Side-chain replacements in a nanobody directed at a Dialister four-helix bundle protein

The target, a four-helix bundle protein from Dialister: MSDYRNLKVWHKSRQVTRQVYLLCQNLPDYEKFGLRSQMQRAAVSVSSNITEGSERYHYKEFIHFLEFAKASSSELENQLILCKDLNFFTYEQIKPTLELNSEVRQMINGLIRYLRQRTAEEKN

The starting nanobody, numbered sequentially along its chain: QVQLVESGGGLVQAGDSLRLSCAASGLTSSNFALGWFRQAPGREREFVASIDWSEGTTYGTDSVKGRFAISRDNAKNTMYLQMNSLKPEDTAVYYCAALYEDSRGQITIYWGQGTQVTVSS

Here is the predicted structure of the unmutated complex.
Amino acid sequence: MSDYRNLKVWHKSRQVTRQVYLLCQNLPDYEKFGLRSQMQRAAVSVSSNITEGSERYHYKEFIHFLEFAKASSSELENQLILCKDLNFFTYEQIKPTLELNSEVRQMINGLIRYLRQRTAEEKN
Amino acid sequence: QVQLVESGGGLVQAGDSLRLSCAASGLTSSNFALGWFRQAPGREREFVASIDWSEGTTYGTDSVKGRFAISRDNAKNTMYLQMNSLKPEDTAVYYCAALYEDSRGQITIYWGQGTQVTVSS
Repeated sequence: MSDYRNLKVWHKSRQVTRQVYLLCQNLPDYEKFGLRSQMQRAAVSVSSNITEGSERYHYKEFIHFLEFAKASSSELENQLILCKDLNFFTYEQIKPTLELNSEVRQMINGLIRYLRQRTAEEKN
Repeated sequence: QVQLVESGGGLVQAGDSLRLSCAASGLTSSNFALGWFRQAPGREREFVASIDWSEGTTYGTDSVKGRFAISRDNAKNTMYLQMNSLKPEDTAVYYCAALYEDSRGQITIYWGQGTQVTVSS
């Protein structure tokens, strides 16, 4: 399989992670082990699942991990919105991170479609 | 070791401009982001603006929209905050922060000592 460091989606997911860590510095101290921990974990899981999937020999396994990465991206989206709902951030403070995270999810979907086509070709 | 040095703060009048600088050293990759936070007396520290070094993507808070601009000099690993049309409510200690991923994959945040910005009416 290809080196995950060559995947544009991997690099984009790392950008999301860095911005989430910076945003989490504004969370109140009582959320240090709550939302802050959960958001940071969700963000890291996106790139971690991309990396683990890329090391698999079979495209079906790679797709499986990409679905986990997509789920982590959706979890992070919910947590960012929750931060706005709880008045920890304004919508404008989270908007660029939400958009970047959505871009990552769309790139994951494109990669899954590509791999599904390659899996169908391998059956022949 | 990562070190952050802020400069450019001072006492100015409302409507004036200032440019803050944050020089970062000890960063061995482009896998980092630099950001500005500020803390006014009696208030919580708040995010102002940041730039992700890998692609130069910038982020900023609405309270300073159109008045502050963040930029960088890649060669010097230096981030700038251009502060225009300053208001008394911008009075705060401005902190540089770095979010850095080292060669072992560990993510750490580093803080500078801060630079005081005081805007008198």

All structures, and all judgments of whether a change helps, harms or preserves binding, are computed rather than measured.

(1) F32E, in CDR1, is strongly disfavored by the calculation relative to the starting nanobody, the initial template. Phe32 only grazes target Arg18, yet with glutamate no reliable complex is modelled. So slight a contact does not explain the loss; the ring may support the loop itself.

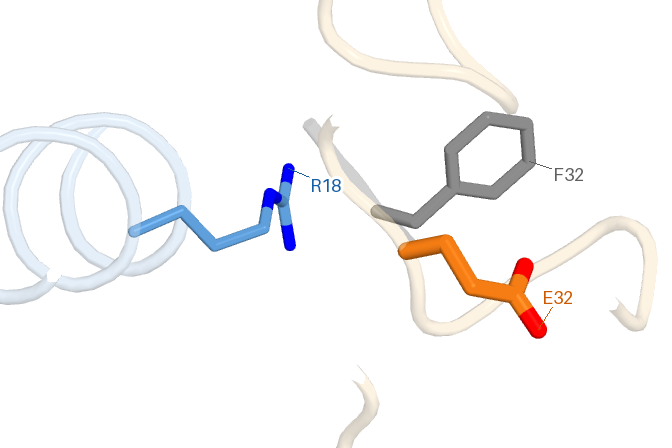
F32E beside target Arg18, with the old side chain gray, the new one orange and target residues blue. Each close-up shows one of several predicted models, with close polar atoms joined by dashes; only those that persist from model to model count as bonds in the text.

(2) E55H, in CDR2, gives a poorer predicted binder. Histidine still rests against target Gln15 but, being mostly uncharged, lacks the salt bridge that Glu55 makes with target Lys12, apparently without compensation.

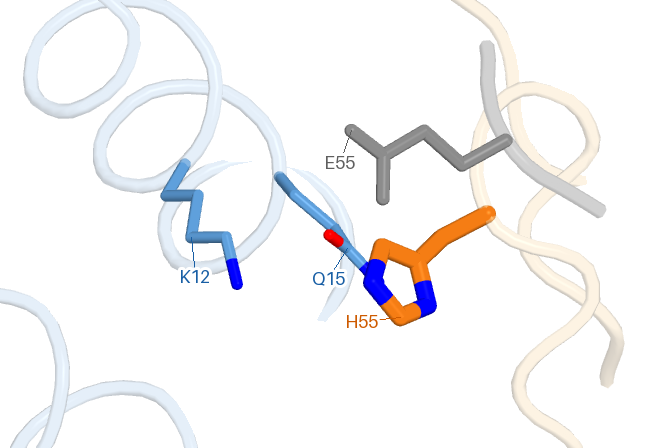
E55H with target Lys12 and Gln15.

(3) With Y59D/E101L/I109V, the modelled interface deteriorates sharply. In the template, CDR2 Tyr59 lies against target Gln19 and Pro96, while in CDR3 Glu101 pairs with target Arg14 and Ile109 meets target Gln25. The mutant has no dependable placement, and the loss cannot be assigned to one replacement.

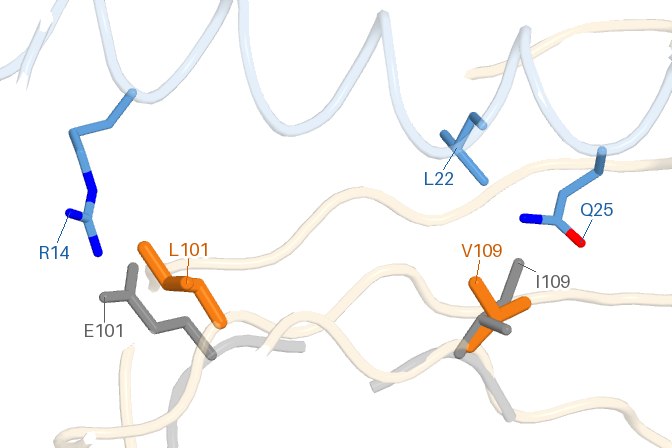
E101L and I109V overlaid on the template's pose, near target Arg14, Leu22 and Gln25.

(4) S54E/Y59T/I107W leaves predicted binding about level. In CDR2, Glu54 trades serine's hydrogen bonds to target Gln15 and Arg18 for one to His11 and a salt bridge with Arg18. Thr59 hardly reaches the target, and binder Ser50 loses its hydrogen bond to target Gln19. In CDR3, Trp107 covers target Arg14, Thr17, Arg18 and Tyr21, where isoleucine met only Tyr21. Gains and losses may cancel.

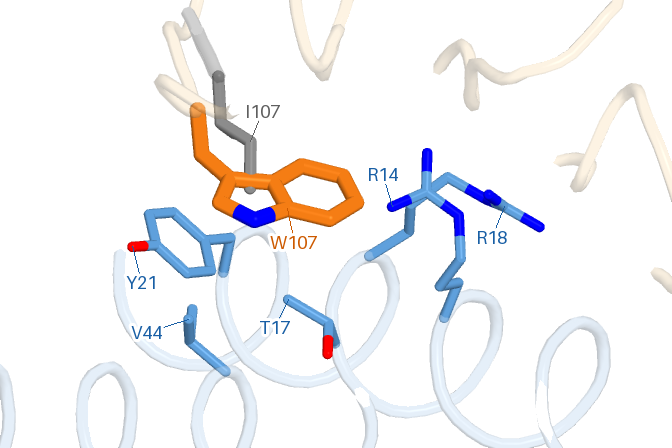
I107W among target Arg14, Thr17, Arg18, Tyr21 and Val44.

(5) I107F is favored by the calculation and becomes the template. Phenylalanine extends the contact from target Tyr21 to Arg14, Thr17 and Arg18, as tryptophan did. A flat ring probably suits this helical patch because it can lie against both the tyrosine and the aliphatic stems of the arginines.

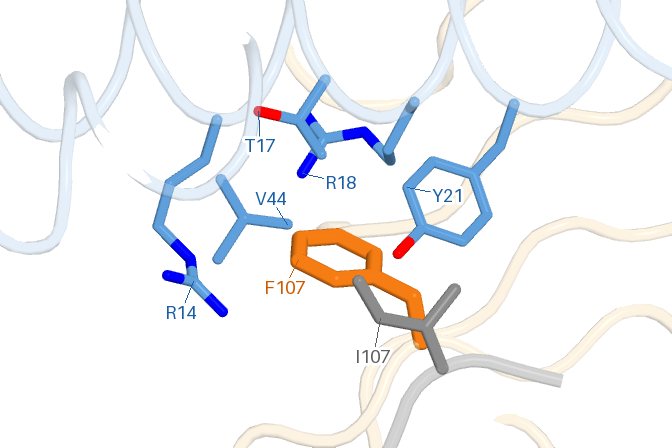
I107F among target Arg14, Thr17, Arg18, Tyr21 and Val44.

(6) F107M makes little difference to the calculation, so Phe107 stays. Methionine retains target Thr17, Arg18 and Tyr21, although it misses Arg14, and framework Arg45 loses a hydrogen bond to the backbone of target Gln25. A long nonpolar chain evidently can substitute for the ring.

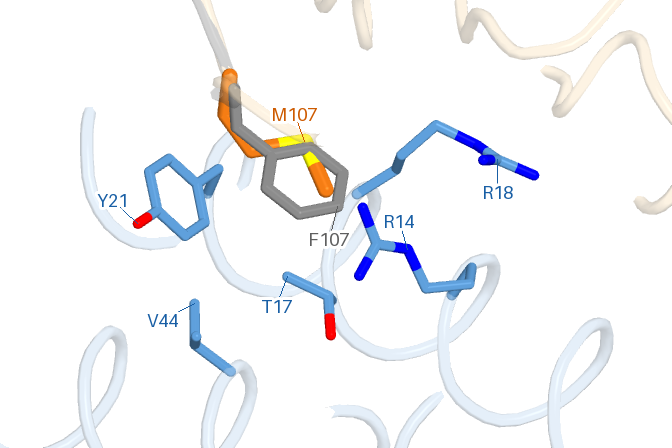
F107M with target Arg14, Thr17, Arg18, Tyr21 and Val44.

(7) F107V yields a much poorer predicted binder. Valine touches only target Tyr21, leaving Arg14, Thr17 and Arg18 out of range. Together with the isoleucine and methionine results, this suggests that position 107 needs reach as well as hydrophobicity.

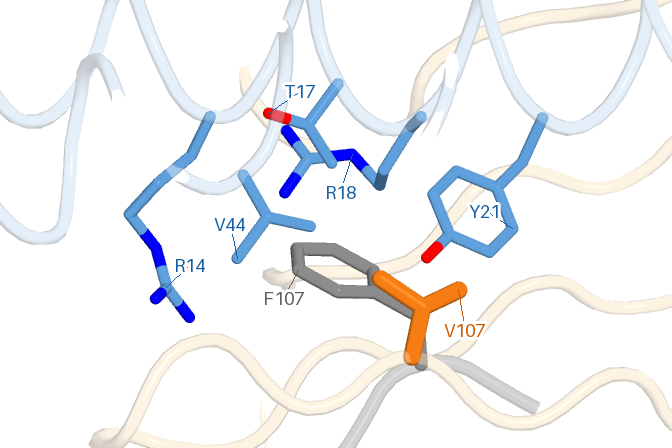
F107V facing target Arg14, Thr17, Arg18, Tyr21 and Val44.

(8) The calculation disfavors D52Q/L99I/G105D. In CDR2, Gln52 exchanges the salt bridge with target Arg18 for hydrogen bonds to Arg18 and the Gln15 backbone. In CDR3, Ile99 keeps leucine's contacts with target Arg18, Tyr21 and Leu22, and Asp105 adds a salt bridge and backbone hydrogen bond to target Arg14. Binder Ser54 and Glu55 lose their bonds to target Arg18 and Lys12, respectively, which may outweigh the gains, but no replacement is isolated.

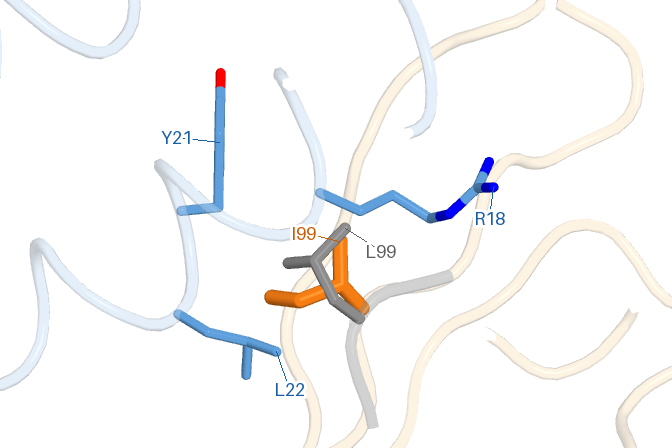
L99I with target Arg18, Tyr21 and Leu22.

(9) The modelled interface deteriorates with Y59S. Tyrosine spans target Gln19 and Pro96, whereas serine keeps only Pro96. The lost ring surface is the likely cause, and threonine's similar deficit in mutant 4 may have been masked by the accompanying replacements.

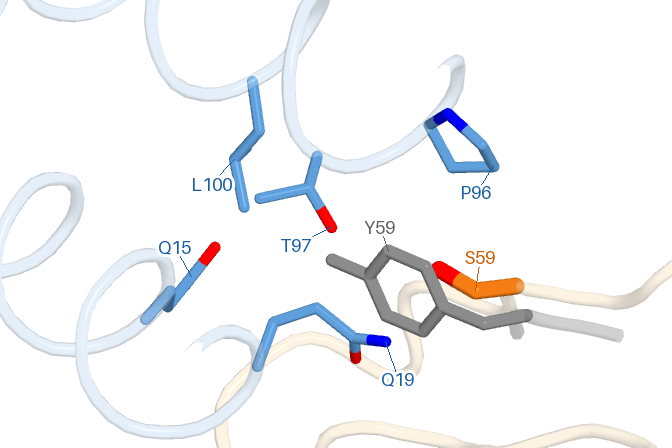
Y59S near target Gln15, Gln19, Pro96 and Leu100.

(10) L99V produces a better predicted binder, which is adopted as the template. Valine touches the same target residues as leucine, Arg18, Tyr21 and Leu22, so the contacts do not explain the gain. A more compact hydrophobic group may simply fit better against the helix.

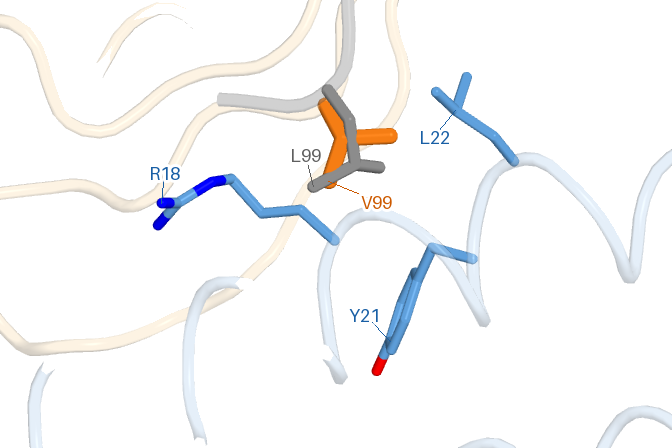
L99V against target Arg18, Tyr21 and Leu22.

(11) E55P is disfavored by the calculation. Proline gives up the salt bridge with target Lys12 and only brushes Gln15, while neighboring binder Ser54 loses its hydrogen bond to target Arg18. The rigid ring offers no polar side-chain group and may also distort CDR2.

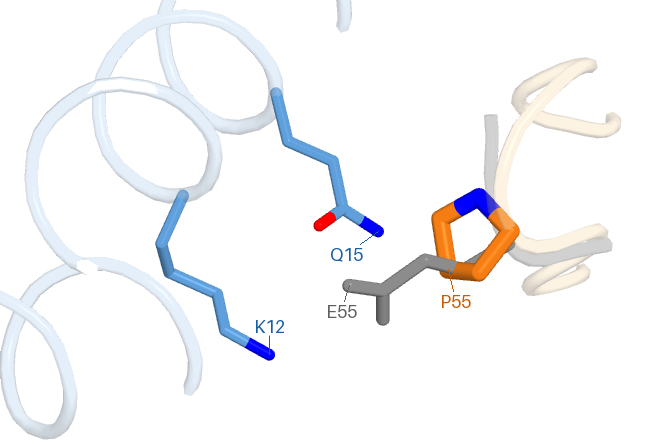
E55P with target Lys12 and Gln15.

(12) D52Q, now alone, makes a far poorer predicted binder. Glutamine hydrogen-bonds to target Arg18 and the Gln15 backbone but cannot reproduce aspartate's salt bridge. Binder Glu55 switches from target Lys12 to Arg18, and binder Ser54 and Thr57 lose hydrogen bonds to target Arg18 and Gln15, respectively. The short, charged Asp52 appears to organize this whole network.

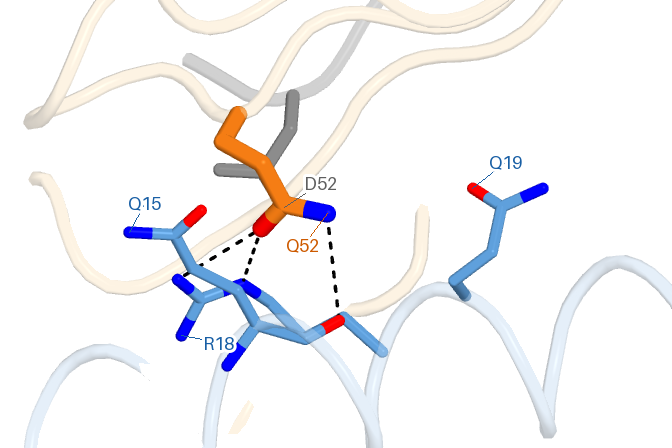
D52Q among target Gln15, Arg18 and Gln19.

(13) V99E is heavily disfavored by the calculation, which finds no convincing arrangement of the complex. Valine sits against target Arg18, Tyr21 and Leu22. Despite the nearby arginine, a carboxylate probably pays too much to shed its water in this largely nonpolar site.

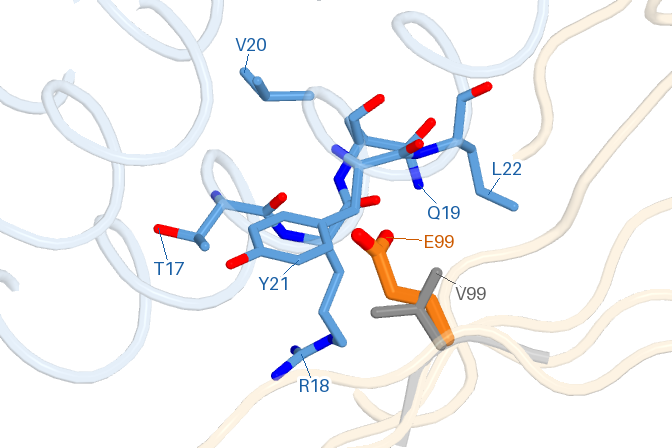
V99E superimposed on the template's pose, near target Arg18, Tyr21 and Leu22.

(14) With E55T, the modelled interface is essentially as good as before, and the template keeps Glu55. Threonine forgoes the salt bridge with target Lys12 but contacts and hydrogen-bonds to Gln15. Since histidine and proline make neither bond, position 55 seems to need a polar interaction, though not necessarily a charge.

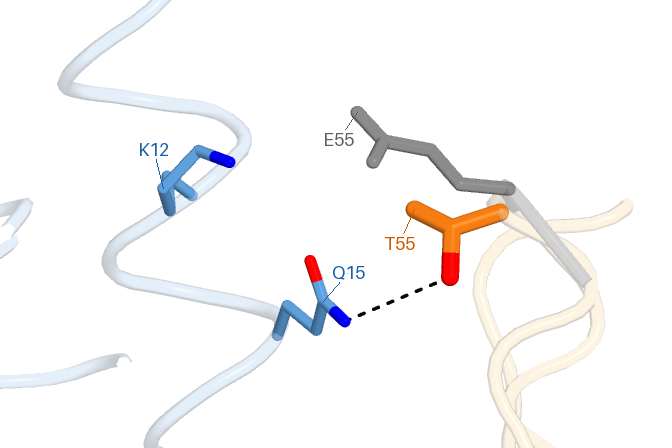
E55T with target Lys12 and Gln15.

(15) The modelled interface improves with Y100W/I109G/Y110K, and all three CDR3 replacements enter the template. Position 100 makes no persistent target contact before or after. Gly109 nearly abandons isoleucine's contact with target Gln25, while Lys110, unlike the tyrosine, hydrogen-bonds to Gln25 through its backbone. In the framework, Phe37 shifts from target Leu22 and Gln25 to Asn26, and Arg45 takes over from Phe47 in hydrogen-bonding to Asn26. This resettling may underlie the gain, but credit cannot be divided among the replacements.

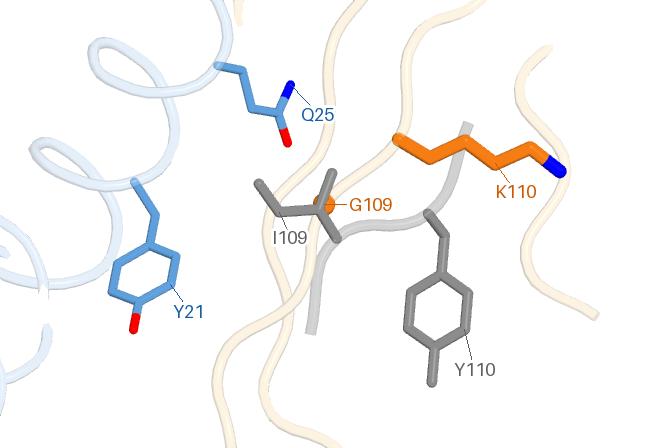
I109G and Y110K near target Tyr21 and Gln25.

(16) V99Y gives a markedly poorer predicted binder. Tyrosine still meets target Arg18, Tyr21 and Leu22, and binder Phe37 regains Leu22. However, binder Lys110 loses its backbone bond to target Gln25, and framework Trp111 leaves target Asn26. The bulky ring probably crowds the site and displaces these neighbors.

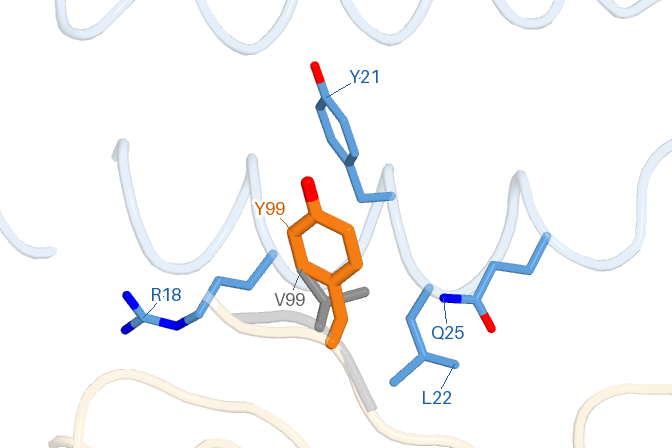
V99Y against target Arg18, Tyr21, Leu22 and Gln25.

The best design overall is mutant 15, which carries L99V/Y100W/I107F/I109G/Y110K. It is a far better predicted binder than the starting nanobody, and its interface is modelled with confidence.

Its sequence: QVQLVESGGGLVQAGDSLRLSCAASGLTSSNFALGWFRQAPGREREFVASIDWSEGTTYGTDSVKGRFAISRDNAKNTMYLQMNSLKPEDTAVYYCAAVWEDSRGQFTGKWGQGTQVTVSS

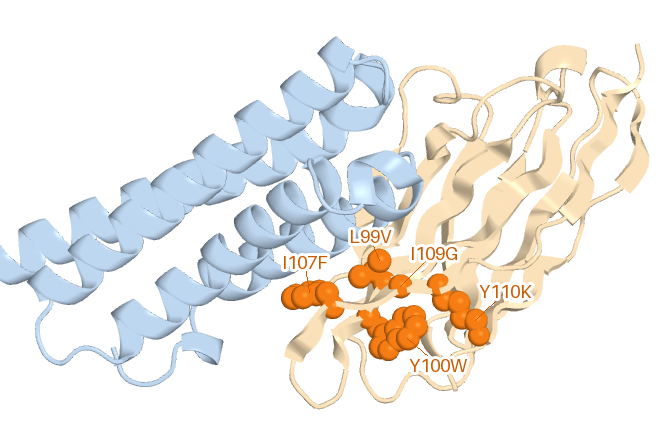
The final complex, with the target pale blue, the binder pale orange and the side chains that differ from the start as orange spheres.

Against this target, the predictions favor a binder that combines nonpolar packing and polar bonds along the helical face from Lys12 to Asn26, centered on Arg18. In CDR3, they favor compact, hydrophobic valine at 99, against target Arg18, Tyr21 and Leu22, and far-reaching phenylalanine or methionine at 107, over target Thr17, Arg18 and Tyr21. In CDR2, they favor Asp52 paired with target Arg18, glutamate or threonine at 55 bonding to target Lys12 or Gln15, and Tyr59 across target Gln19 and Pro96.

The best model also has binder Ser54 bonding to target Gln15 and Arg18, and binder Glu101 pairing with target Arg14 and Arg18. The binder's Arg45, Trp111 and Lys110 backbone hold the end of the helix at Gln25 and Asn26. None of these positions is tested alone, and Trp100, Gly109 and Lys110 are supported only as a set.

The calculation argues against glutamate or tyrosine at binder position 99, short side chains at 107, glutamine at 52, histidine or proline at 55, serine at 59 and glutamate at 32.